User: How does a small helical binder grip a site where greasy and aromatic side chains lie among charged ones? The target is a bacterial cyclase, and the binder an 86-residue minibinder.

Target sequence: MISNYLSGDKALTYMLVRHKVADFARWKQIFDSHKEAQEKAGLKLKHLWRNLDDSNEVFFLFEVEDLKRAQAFLSSQDPKVKDEAGVRDEPDLYFLS

Starting binder: SITPESIEEFRAIVNGRVAFAPVMPYLFDNAKASLVRFARESGLFSEEELREIEREAAAIDSPEKSAEFLRLVERVLAELERRLSQ

Modelled complex:
Amino acid sequence: MISNYLSGDKALTYMLVRHKVADFARWKQIFDSHKEAQEKAGLKLKHLWRNLDDSNEVFFLFEVEDLKRAQAFLSSQDPKVKDEAGVRDEPDLYFLS
Amino acid sequence: SITPESIEEFRAIVNGRVAFAPVMPYLFDNAKASLVRFARESGLFSEEELREIEREAAAIDSPEKSAEFLRLVERVLAELERRLSQ
């Protein structure tokens, strides 16, 4: 009884992102302009939501083609760049299956 | 070492960094630095060519110009592919 280990039913991987933006309309315009880059990175936008209590809090769900690659491009490989940014506005990201 | 596979891997990674710059602005700067580093580590560009790539990347100074940066990325990667095939 090992058929469930060999099934082609490998669960799709998703990434849920929560991010607060300063101006949703401007942010959305920029976000939409990056659709081709998303696709080349193996990301497919499935949903985008706005918090009913704070319309500048955005949640979006990507289907992820390659988890290892997605984790790689989200991490900084250059400590100088990350330190320079003084990052205080980290989104919440969750990889889901 | 530089291979066609490593170029494709880098292409996906740099596109992902650009794609998330609207969420994490520092990833745009990371993407720019990574292009220059990838080109330098390839060993296939002269110092003059590397300075030009670096100058062009520096001139593209915001995520709103991401299309311009991705064209630079494709130009650099296409040239790497061409030089590898020689």
């Amino acid at each position: 009884m090992i058929s469930n280990y060999l099934s082609g039913d490998k669960a799709l991987t998703y990434m849920l992102v929560r991010h607060k933006v300063a101006d949703f309309a401007r942010w959305k315009q920029i976000f939409d302009s990056h659709k081709e880059a998303q696709e080349k990175a193996g990301l497919k936008l499935k949903h985008l939501w706005r918090n009913l209590d704070d319309s500048n809090e955005v949640f979006f769900l990507f289907e992820v083609e390659d988890l290892k690659r997605a984790q790689a491009f989200l991490s900084s490989q250059d400590p100088k760049v990350k330190d320079e940014a003084g990052v205080r506005d980290e989104p919440d990201l969750y990889f889901l299956s | 070492s530089i291979t066609p596979e490593s170029i494709e891997e880098f292409r996906a990674i740099v596109n992902g960094r650009v794609a998330f710059a609207p969420v994490m602005p520092y990833l745009f700067d990371n993407a720019k630095a990574s292009l220059v580093r990838f080109a330098r580590e390839s060993g296939l560009f002269s110092e003059e060519e590397l300075r030009e790539i670096e100058r062009e990347a520096a001139a593209i100074d915001s995520p709103e110009k991401s299309a311009e940066f991705l064209r630079l990325v494709e130009r650099v990667l296409a040239e790497l592919e061409r030089r590898l095939s020689q």

Model: It has to cover the nonpolar surface without stranding charges. All structures and binding outcomes here are computed, not measured. Each variant is compared with the template, the best design so far.

User: Binder Arg17, in helix 1, rests on target Phe73. Does R17G reduce predicted affinity?

Model: Yes, sharply, and no reliable pose emerges. Glycine probably costs both the cover over the aromatic ring and some helix stability.

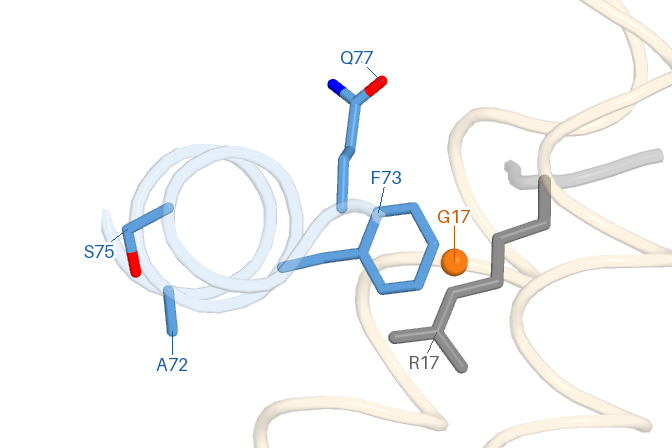
R17G near target Phe73 and Gln77, with the old side chain gray, the new orange and target residues blue. These views use one predicted model apiece and draw its polar contacts as dashes; the text counts only contacts that most of the models share.

User: Binder Glu9 forms a salt bridge with target Arg69, while binder Ala33 has no steady contact. Claim: the E9K, A33S variant and the template are predicted to bind about equally. True or false?

Model: False; it is predicted to bind far worse, with no dependable pose. Lysine facing arginine suggests repulsion, though A33S may contribute.

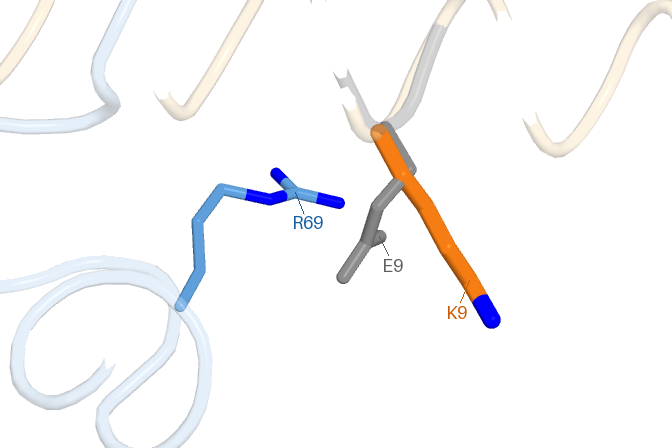
E9K overlaid on the template's pose, beside target Arg69.

User: Binder Ala12 sits against target Arg69. Would you keep A12G or drop it?

Model: Drop it; predicted binding suffers. Gly12 only grazes that arginine, and the binder's Glu9 salt bridge disappears, despite new packing elsewhere. The methyl group may help seat this end of helix 1.

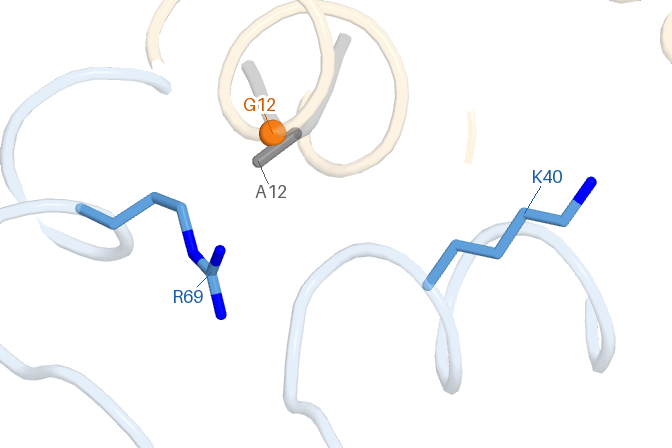
A12G with target Lys40 and Arg69.

User: Binder Glu64, in a loop, pairs with target Arg26 and touches Ile30. Binder Val18 brushes target His34 and Ala37, and binder Glu74 brushes target Lys40. Describe how the V18M, E64R, E74S variant binds.

Model: Far more weakly than the template, by prediction, and its placement is uncertain. Reversing the charge beside target Arg26 is a plausible cause, but three edits share the blame.

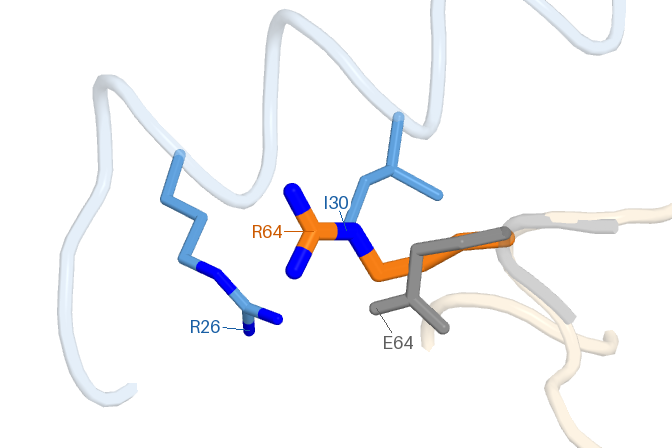
E64R overlaid on the template's pose, near target Arg26 and Ile30.

User: Binder Arg17 covers target Phe73, and binder Asn30 skims target Ser76, Gln77, Asp78 and Val81. Does R17V with N30K improve binding, or is it a liability?

Model: It's a large predicted liability, leaving no trustworthy pose. Short, branched valine may lack arginine's reach and suits helices poorly, though the lysine's part is unknown.

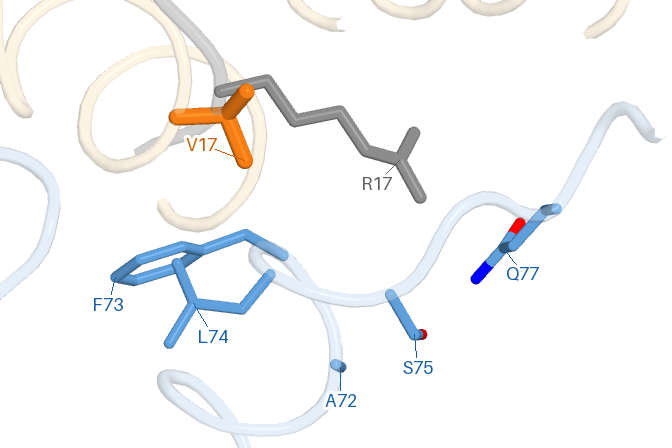
R17V overlaid on the template's pose, near target Phe73 and Gln77.

User: Binder Ile13 lies on target Ala72 and Phe73, while binder Glu9 and Glu64 pair with target Arg69 and Arg26. Can I order E9L, I13L, E64Q without worrying about losing binding?

Model: No, predicted binding drops steeply, and no clear pose is found. Removing both salt bridges could explain it, although the change of shape at binder position 13 may matter too.

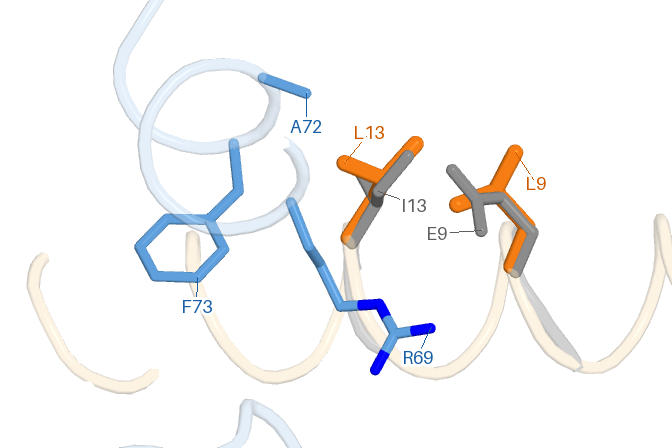
I13L and E9L overlaid on the template's pose, with target Arg69, Ala72 and Phe73.

User: Binder Met24, in a loop, contacts target Leu74, Pro91 and Leu93, and binder Glu74 just reaches target Lys40. Does M24Y with E74Y reduce predicted affinity?

Model: Yes, it reduces it. Both tyrosines keep their predecessors' partners, and binder Asn30 gains packing on target Val81, so the contacts don't explain the loss.

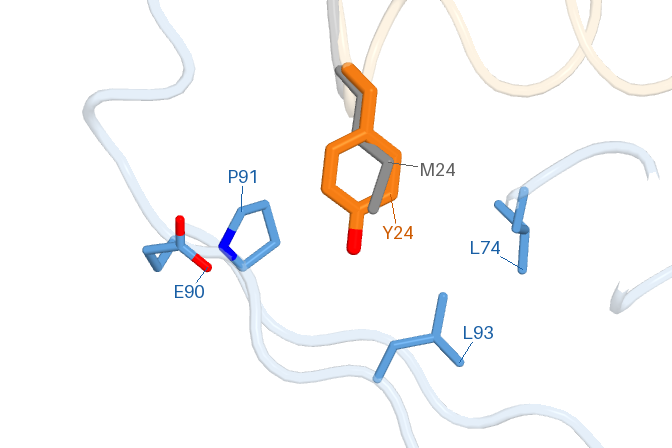
M24Y among target Leu74, Pro91 and Leu93.

User: Binder Arg37, in helix 2, forms a salt bridge with target Asp78. Claim: the R37K variant and the template are predicted to bind about equally. True or false?

Model: True, about equally, so the template stays. Lys37 finds no steady partner, while binder Tyr26 picks up target Val81. The bridge seems dispensable, perhaps because water competes for it.

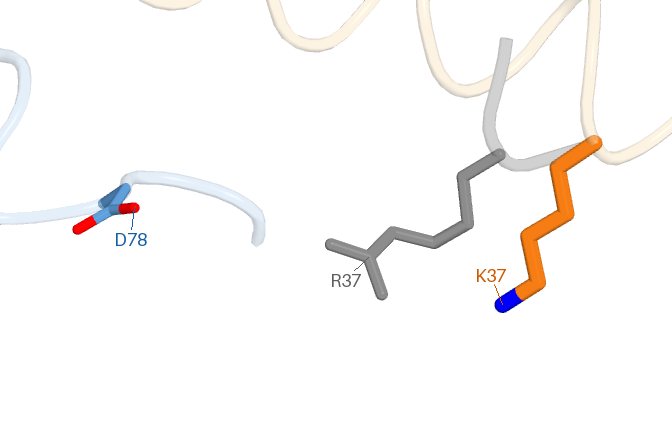
R37K beside target Asp78.

User: E9D shortens the binder acid that pairs with target Arg69. Keep it or drop it?

Model: Keep it; predicted binding improves, and this becomes the template. Asp9 makes the same salt bridge. A shorter side chain might give up less freedom on pairing, but the contacts show no reason for the gain.

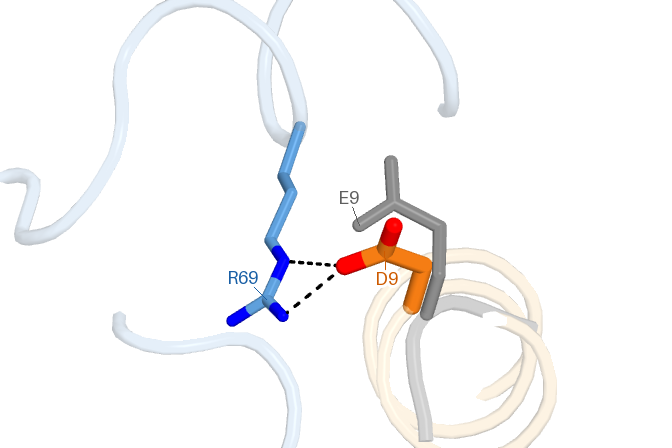
E9D beside target Arg69.

User: Binder Asn15 lies against target Ala37, Lys40 and Ala41. Binder Arg17 covers target Phe73, which binder Leu27 grazes along with Leu74. Describe how the N15Q, R17M, L27V variant binds.

Model: It is predicted to bind far more weakly, without a settled pose. Methionine is long but lacks arginine's charged tip, which may matter beside an aromatic ring; the other edits cloud that reading.

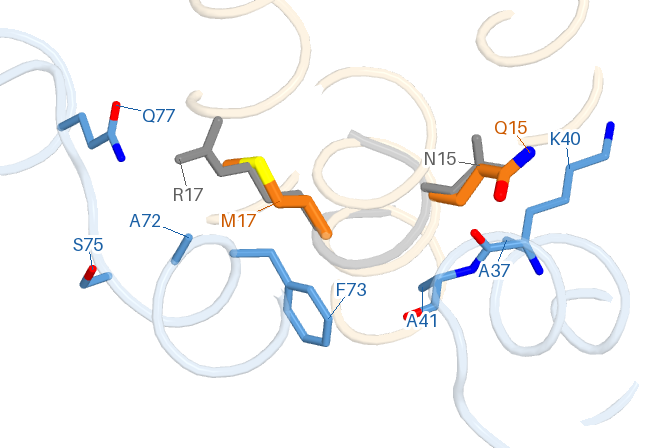
R17M and N15Q overlaid on the template's pose, near target Ala37, Lys40 and Phe73.

User: Binder Ala12 touches target Arg69, and binder Asn15 touches target Ala37, Lys40 and Ala41. Is A12G with N15Y an improvement or a liability?

Model: Neither; it's neutral in the predictions and isn't carried forward. Gly12 makes only glancing contacts, while Tyr15 lies on target Ala37 and Lys40. Since A12G alone hurt earlier, tyrosine may be compensating, though the template has also changed.

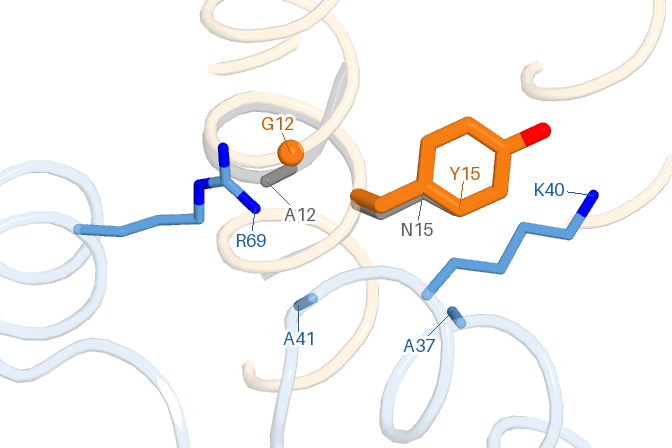
N15Y and A12G with target Ala37, Lys40, Ala41 and Arg69.

User: In binder helix 2, Leu27 lightly touches target Phe73 and Leu74, and Asn30 skims target Ser76, Gln77 and Val81. Can I safely order L27A with N30S?

Model: No, binding is expected to fall a long way. Ala27 loses steady contact, and Ser30 just brushes target Gln77 and Asp78. Such faint contacts hardly account for the drop; the original residues may support the binder's own shape.

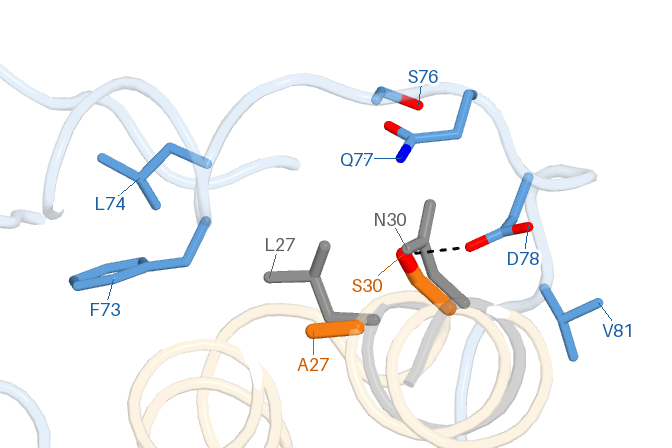
N30S and L27A near target Phe73, Leu74, Gln77 and Asp78.

User: Binder Phe20 fills a pocket of target Met15, Val17, Leu43, Phe62, Phe73 and Leu74. Binder Asn15 meets target Ala37, Lys40 and Ala41. Does N15Y with F20M reduce predicted affinity?

Model: No, it raises it, and both edits enter the template. Tyr15 keeps those partners, while Met20 contacts target Met15, Leu43 and Leu74. Binder Arg17 gains a hydrogen bond to target Phe73's backbone, and binder Pro22 reaches target Phe31. Flexible methionine may let the helix settle better, or tyrosine may offer broader cover; neither is isolated.

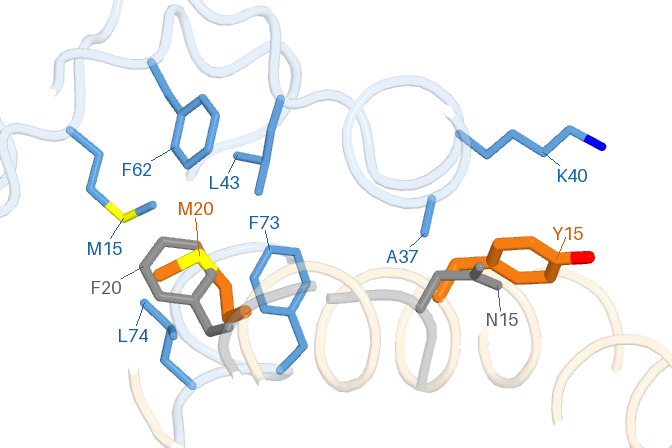
F20M and N15Y with target Met15, Lys40, Leu43 and Leu74.

User: Binder Met20 now nestles against target Met15, Leu43 and Leu74. Claim: the M20R variant and the template are predicted to bind about equally. True or false?

Model: False; predicted binding is far worse, with no credible pose. Arginine would probably bury a charge in a greasy pocket with nothing to balance it.

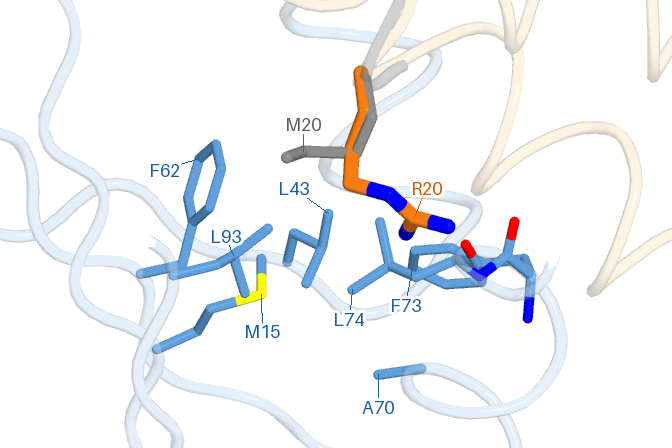
M20R overlaid on the template's pose, among target Met15, Leu43, Phe62 and Leu74.

User: Binder Gly16 scarcely meets target Ala41 and Phe73, and binder Glu8 and Pro25 have no steady contacts. Would you keep E8A, G16L, P25V or drop it?

Model: Keep it; predicted binding improves, and all three join the template. Leu16 packs against target Ala41, Arg69 and Phe73, while neighboring contacts shift and binder Arg17 loses its hydrogen bond. Leucine plausibly fills a gap and steadies helix 1. Ala8 and Val25 stay clear of the target but could help through the fold.

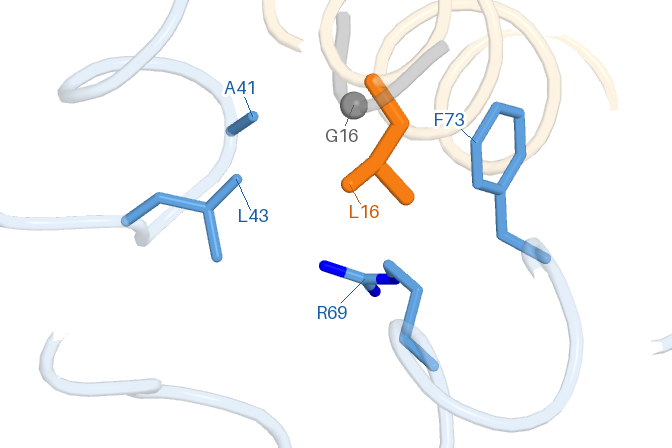
G16L among target Ala41, Leu43, Arg69 and Phe73.

User: Binder Ile13 and Arg17 both rest on target Phe73, and binder Ala21 grazes target His34. Describe how the I13L, R17D, A21R variant binds.

Model: Far more weakly than the template, as modelled. Leu13 and Asp17 still touch target Phe73, and Arg21 brushes target Ile30 and His34, but binder helix 4 loses contacts with target Ser33, Glu36 and Ala37. Aspartate likely suits an aromatic face poorly, though any of the edits could shift the binder.

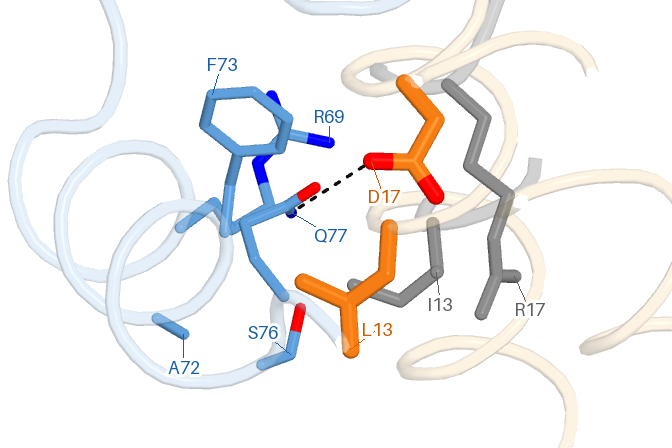
I13L and R17D near target Ala72, Phe73 and Gln77.

User: Binder Met20 contacts target Met15 and Phe73, and binder Tyr26 hydrogen-bonds to target Asp78's backbone. Does M20F with Y26R improve binding, or is it a liability?

Model: It's a severe predicted liability, with no convincing pose. Phenylalanine fitted the starting design, so the cause may be losing the tyrosine, or crowding now that binder Leu16 is nearby.

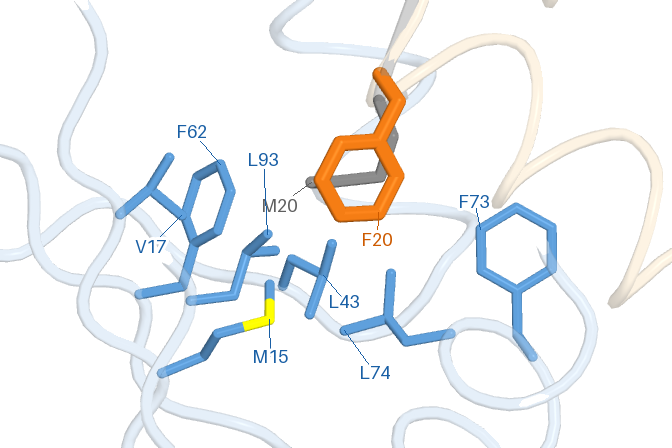
M20F overlaid on the template's pose, among target Met15, Phe62, Phe73 and Leu74.

User: Which design comes out best overall?

Model: The one carrying E8A, E9D, N15Y, G16L, F20M and P25V, predicted to bind far better than the start, in a confidently modelled complex.

Its sequence: SITPESIADFRAIVYLRVAMAPVMVYLFDNAKASLVRFARESGLFSEEELREIEREAAAIDSPEKSAEFLRLVERVLAELERRLSQ

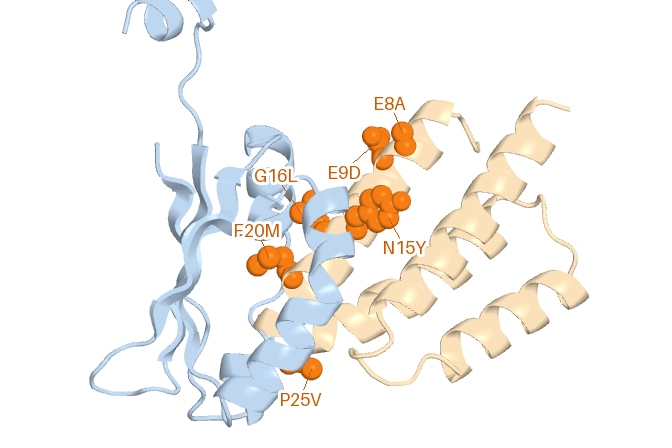
The final complex, with the target pale blue, the binder pale orange and changed side chains as orange spheres.

User: So what does this target want from a binder?

Model: The predictions favor a largely nonpolar face on binder helix 1. Ile13, Leu16, Arg17 and Met20 gather around target Phe73, aided by Leu27 from helix 2. Binder position 20 suits a flexible, greasy side chain, 16 a leucine-sized one, and 17 arginine, since every variant replacing it fares far worse.

Binder Tyr15 covers target Lys40 and Ala41, Ala12 meets target Arg69, Pro22 target Phe31 and His34, and Val23 the target's strands. Binder Tyr26 and Ser66 add hydrogen bonds to the target's backbone. Aspartate is favored at binder position 9, although its salt bridge is not among the final contacts.

The predictions argue against burying a charge at binder position 20 or placing glycine at 17 and, less firmly, at 12. Combined edits also caution against removing the acids at 9 and 64, shrinking Leu27 and Asn30, or replacing Tyr26.